# Mutating a nanobody against a WYL domain-containing protein

The starting design is a 125-residue nanobody set against a WYL domain-containing protein from *Aneurinibacillus*. All structures and changes in binding described here are predictions, not measurements.

Target sequence: MMNLFTYLGRTVEIIYLNGNGELSQRKIRLLSVKDGRIRAYCFKRRATRYFSVKNVLAMRPVNEKQVS

Starting nanobody: QVQLVESGGGLVQTGGSLRLSCAASGRTDSIYYMGWFRQAPGKEREFVSSILSDDGRTFYANSVKGRFTISRDNAKNTVYLQMNSLKAEDTAVYYCAAILRNREFRSGGNIIDYWGQGTQVTVSS

A model of the two together, with the target as the first chain:
Amino acid sequence: MMNLFTYLGRTVEIIYLNGNGELSQRKIRLLSVKDGRIRAYCFKRRATRYFSVKNVLAMRPVNEKQVS
Amino acid sequence: QVQLVESGGGLVQTGGSLRLSCAASGRTDSIYYMGWFRQAPGKEREFVSSILSDDGRTFYANSVKGRFTISRDNAKNTVYLQMNSLKAEDTAVYYCAAILRNREFRSGGNIIDYWGQGTQVTVSS
């Protein structure tokens, strides 16, 4: 997965393969990347989670035009 | 920019076999993921199997492990799903899916970048 470090601290949408090969779309905020693992806040789970870099198939910055 | 065309569906008896094909055309060298999903009447579309282009890893839903085999012919940009030991529960429309390498932000993107039109598989007892 290219350019993960470019997105540290940013909110992105990822396409993630789980261990069963199921695809999921997740909105996450990248916190750190180390040893092939991404530590990120997952907005759906409202919790910090770990993701394997090799299982991230796509990463797309979200359109964060949120006006309160 | 990518078109996916499924073929090989049909009617088969329980215990039988079918081989589905998905031919990709267009900008196929940007495809990272090709896979099969299925949708039975009244149910949500569900994952069946997938193959990654960069390392060749394959994945299977638990319900099809040991019965279905996904493979790819790189020269033809075609993915196959060999379905053996078919059960009534396998009856569904089977869709080919592709994910491209995304190097740019795309607002409103879906999980799957491209879908085929589907091919019907009917397994009768």

Residues are numbered sequentially along each chain, not by an antibody scheme.

The binder sits on a largely hydrophobic patch of the target's strands. Y33 in CDR1 rests on target L23 and L57, and framework F47 on target G21 and E22. In CDR2, L52 and F59 share target L17, while R57 hydrogen-bonds to target K54 and N55. From CDR3, I99 and I111 meet target L23, and F105 lies on target P61 and V62. Each step mutates the current lead, the best design so far, and is judged against it.

## N102Y

The thing to know about N102Y is that it is predicted to strengthen the interaction with the target. In CDR3, the asparagine only grazes target R60. The tyrosine packs against target M1 and M2 and hydrogen-bonds to the M1 backbone, so the gain probably comes from engaging the target's N-terminus. This variant becomes the current lead.

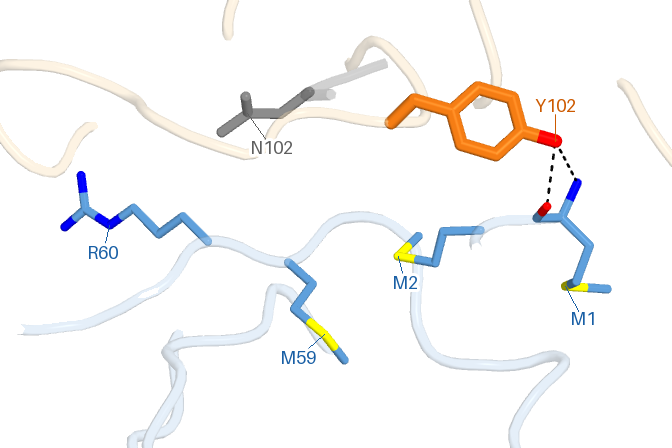
N102Y near target M1, M2, M59 and R60, with the old side chain gray, the new one orange and target residues blue. These views use one predicted model apiece and draw its polar contacts as dashes; some don't hold up in repeat predictions, and the text doesn't count them.

## G108K

The modelled outcome of G108K is an essentially unchanged complex. This CDR3 glycine has no lasting contact, and the lysine merely brushes target Q25, apparently too little to matter. The lead keeps glycine.

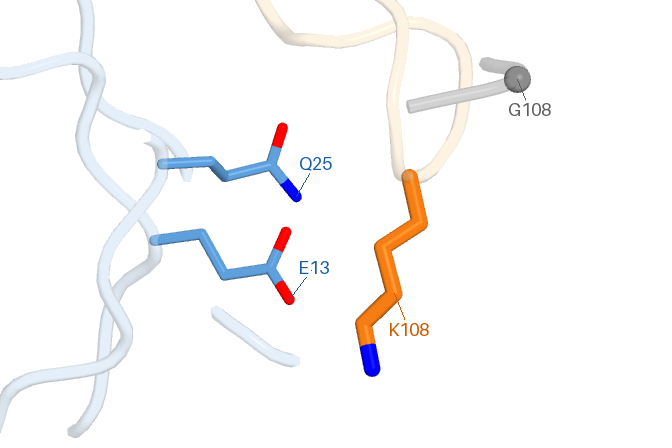
G108K near target E13 and Q25, with the old binder laid onto the new pose.

## F59Y

Carrying F59Y, the binder is expected to attach about as firmly as before. Either ring at this CDR2 position covers target L17, G19 and G21, and the added hydroxyl finds no new partner. Binder Y102 loses its packing on target M2, with no evident net cost. Phenylalanine stays.

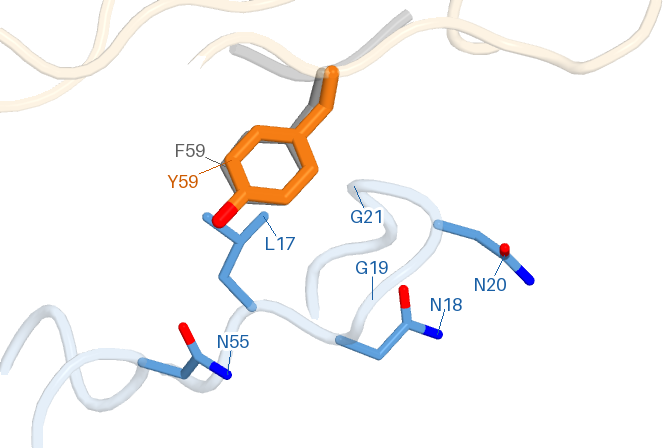
F59Y beside target L17, N18, G19, N20, G21 and N55.

## Y32A

For Y32A, the computation gives much tighter binding. The CDR1 tyrosine lies against target L57, which the alanine scarcely reaches. The pose shifts, however, and binder R103 now packs on target R60. The bulky ring may have been holding the binder away from a better fit. Y32A joins N102Y in the current lead.

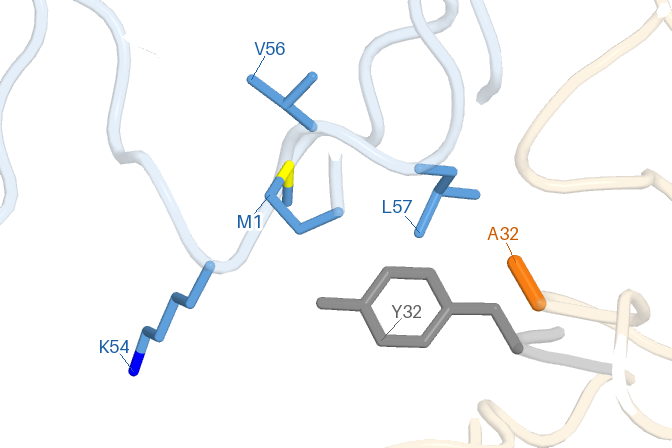
Y32A with target M1, K54, V56 and L57.

## Y33R

The main point about Y33R is that it greatly weakens the predicted interaction. The CDR1 tyrosine spans target L23 and L57, whereas with arginine the binder has no reliable placement. A charged group probably suits these leucines far less than an aromatic face does. The mutation is discarded.

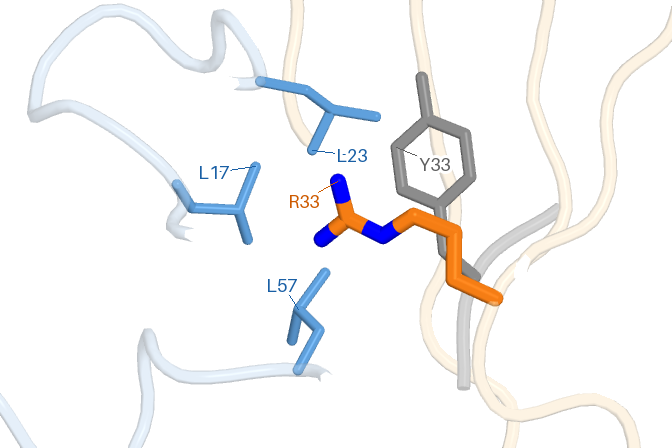
Y33R with target L17, L23 and L57.

## Y33E

The predicted outcome of Y33E is a strongly destabilized complex. Glutamate also replaces the ring on target L23 and L57 and leaves the pose uncertain. Since both charges fare badly, the likely problem is trading hydrophobic packing for a group that prefers water. The lead retains Y33.

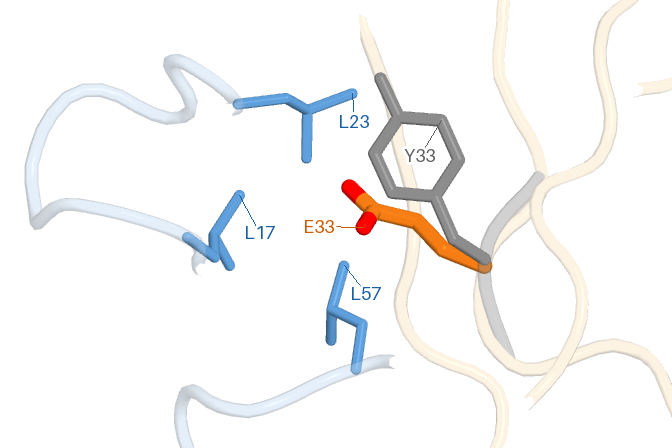
Y33E near target L17, L23 and L57, with the variant laid onto the earlier design's pose.

## I112Y

With I112Y, the binder should attach with about equal firmness, according to the prediction. In CDR3, a glancing contact with target L23 becomes fuller packing, but binder L52 comes off target L17. The two changes may cancel, and the lead is unchanged.

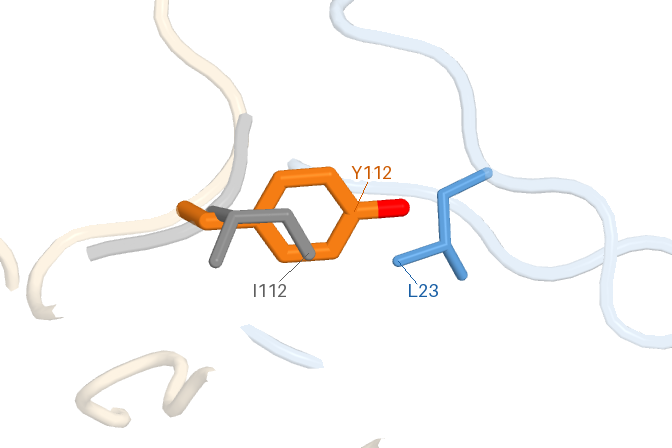
I112Y beside target L23.

## R57Y

Much weaker binding is computed for R57Y. The CDR2 arginine lies along target K54, despite their like charges, and hydrogen-bonds to the K54 backbone and to target N55. With tyrosine, no dependable pose emerges. Arginine's reach and multiple hydrogen-bond donors probably anchor this polar edge in a way the ring cannot, and R57 is kept.

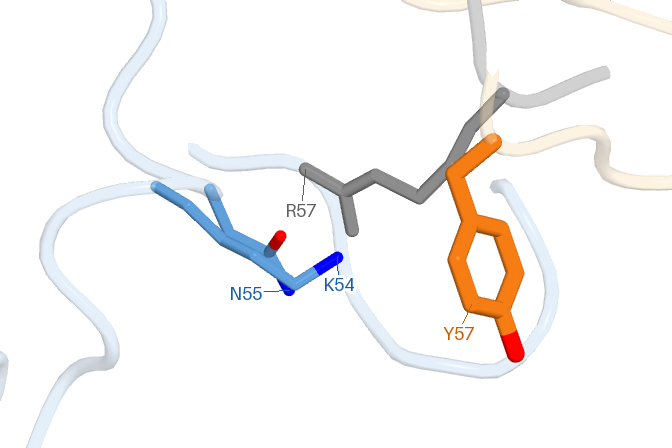
R57Y with target K54 and N55.

## R106K

What matters about R106K is that it strengthens the modelled interaction. The CDR3 arginine packs against target E13, while the lysine, also positive, makes only a faint contact with target P61. These contacts do not explain the improvement. R106K enters the current lead alongside Y32A/N102Y.

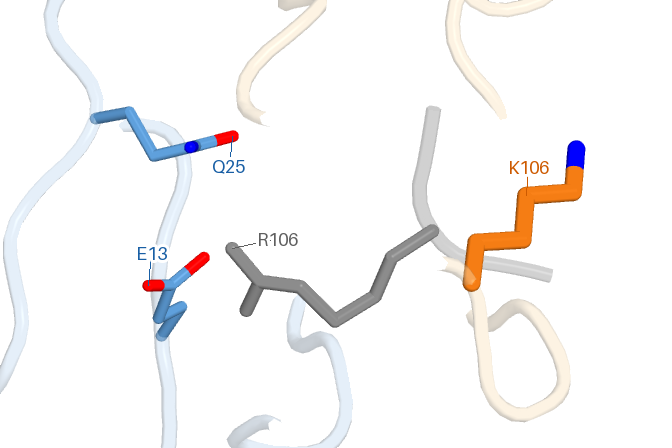
R106K with target E13 and Q25.

## Y102G

The computed outcome of Y102G is a less stable complex. In the current lead, this CDR3 tyrosine packs on target M2, Y7 and M59 and hydrogen-bonds to the backbone of target N3. Glycine only skims target M2, M59 and R60, and the pose moves. Main-chain hydrogen bonds also disappear, from binder R101 to target M59 and from binder N110 and I111 to target R60. The ring therefore seems both to supply contact and to steady the loop, and it stays.

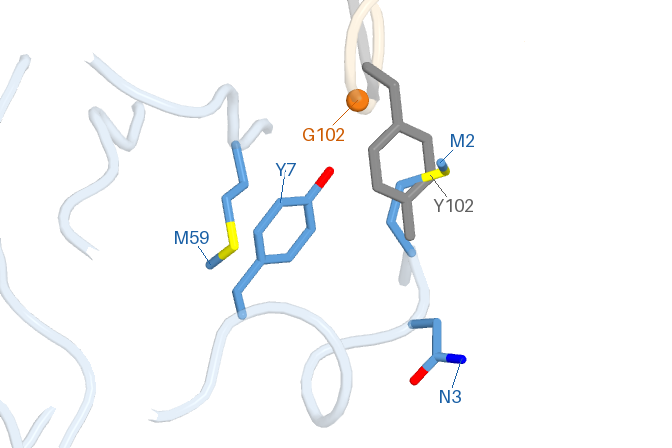
Y102G among target M2, N3, Y7 and M59.

## M34I

Carrying M34I, the binder is predicted to hold on about as firmly. Neither side chain at this CDR1 position makes a persistent contact with the target. The backbone of binder G109 gains a hydrogen bond to target Q25 without a clear benefit, and methionine is retained.

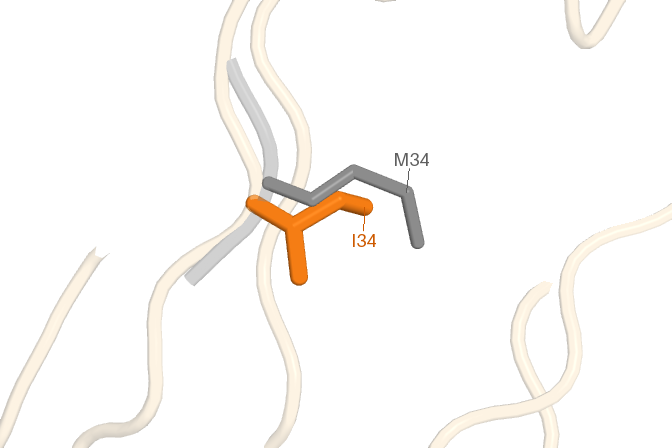
M34I, with no target residue close enough to be drawn.

## I99K

For I99K, the computed binding is far weaker. The CDR3 isoleucine rests on target L23, and the lysine reaches target I15 as well. In the shifted pose, binder Y33 gains contacts with target L17 and G21, and binder F47 with target G21. However, the main-chain bonds from binder R101, N110 and I111 to target M59 and R60 are lost. A charge on this hydrophobic patch plausibly pushes CDR3 out of register, which the extra contacts do not offset. The lead keeps I99.

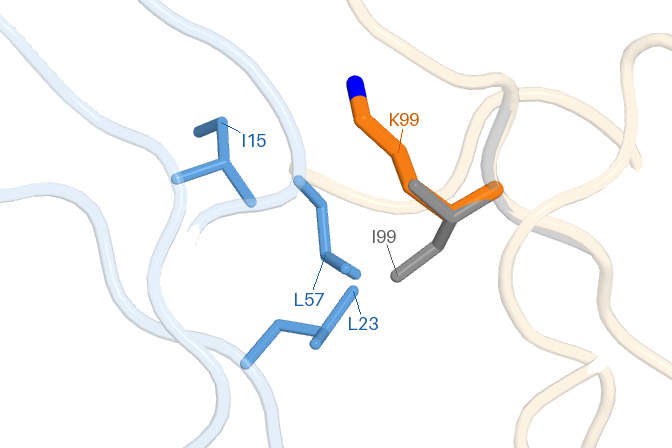
I99K near target I15, L23 and L57, with the old binder laid onto the new pose.

## D54W

The thing to note about D54W is that it is expected to weaken the interaction. The CDR2 aspartate is only marginally in touch with target M1, whereas the tryptophan packs on target K54 and L57. The added contact does not account for the loss, though the ring may crowd this edge, or a negative charge may be useful near the target's lysine. Aspartate remains.

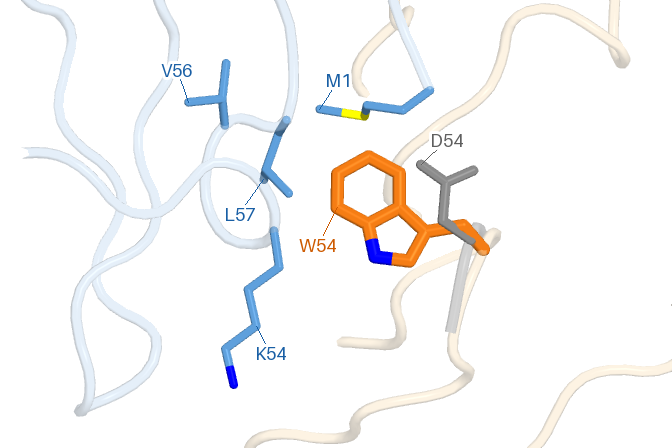
D54W with target M1, K54, V56 and L57.

## I111R

As modelled, the outcome of I111R is a destabilized complex. Both side chains at this CDR3 position pack on target I15, L23 and S24. Arginine adds a hydrogen bond to the target L23 backbone, but the main-chain bond to target R60 is gone. That loss, and a charge beside hydrophobic residues, probably outweigh the new bond. The mutation is not carried forward.

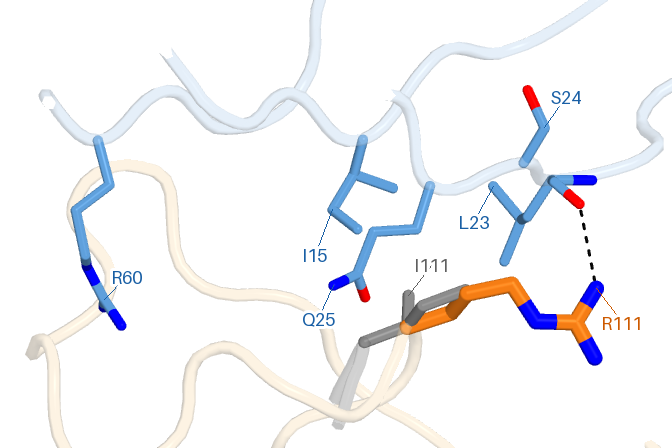
I111R with target I15, L23, S24, Q25 and R60.

## F105W

Carrying F105W, the binder attaches with much the same predicted firmness. Although F105 in CDR3 lies on the target in the starting design, it has no stable contact in the current lead. The larger ring just brushes target P61, seemingly adding little, so phenylalanine stays.

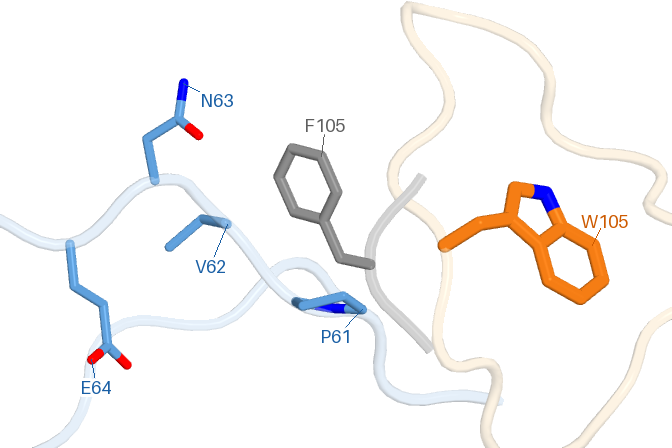
F105W near target P61, V62, N63 and E64.

## D113G

Weaker binding is computed for D113G. The CDR3 aspartate forms a salt bridge with target R60, while glycine makes no lasting contact. The backbone bonds from binder N110 and I111 to that arginine vanish too, suggesting that the aspartate holds it in position. New packing by binder I99 on target I15, and by binder F105 on target E13 and I15, does not compensate. D113 is retained.

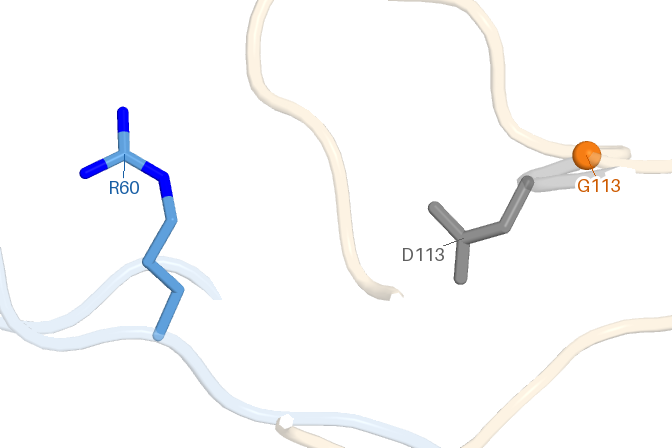
D113G beside target R60.

## The final design

The best design overall carries Y32A/N102Y/R106K. It is predicted to bind far better than the starting nanobody, with moderate confidence in the modelled interface.

Final nanobody: QVQLVESGGGLVQTGGSLRLSCAASGRTDSIAYMGWFRQAPGKEREFVSSILSDDGRTFYANSVKGRFTISRDNAKNTVYLQMNSLKAEDTAVYYCAAILRYREFKSGGNIIDYWGQGTQVTVSS

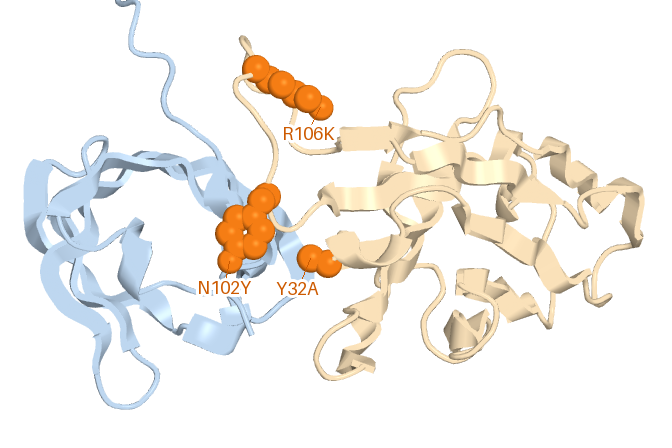
The final complex, with the target pale blue, the binder pale orange and the side chains that differ from the start as orange spheres.

## What this target wants from a binder

The predictions favor hydrophobic cover over target I15, L17, L23 and L57, supplied by binder Y33, L52, F59, I99 and I111. Position 59 accepts phenylalanine or tyrosine. Tyrosine at binder position 102 engages the target's N-terminal region and M59, while alanine at 32 and lysine at 106 are preferred to the original residues for less direct reasons.

Polar anchors flank this core. Binder R57 hydrogen-bonds to target K54 and N55, binder D113 pairs with target R60, and the CDR3 main chain bonds to target M59 and R60.

The predictions argue against charged side chains at binder positions 33, 99 and 111, tyrosine at 57, tryptophan at 54, and glycine at 102 or 113. The mutations tried at 34, 105, 108 and 112 make little difference. Added contact alone is a poor guide, especially when it comes at the expense of the CDR3 backbone hydrogen bonds.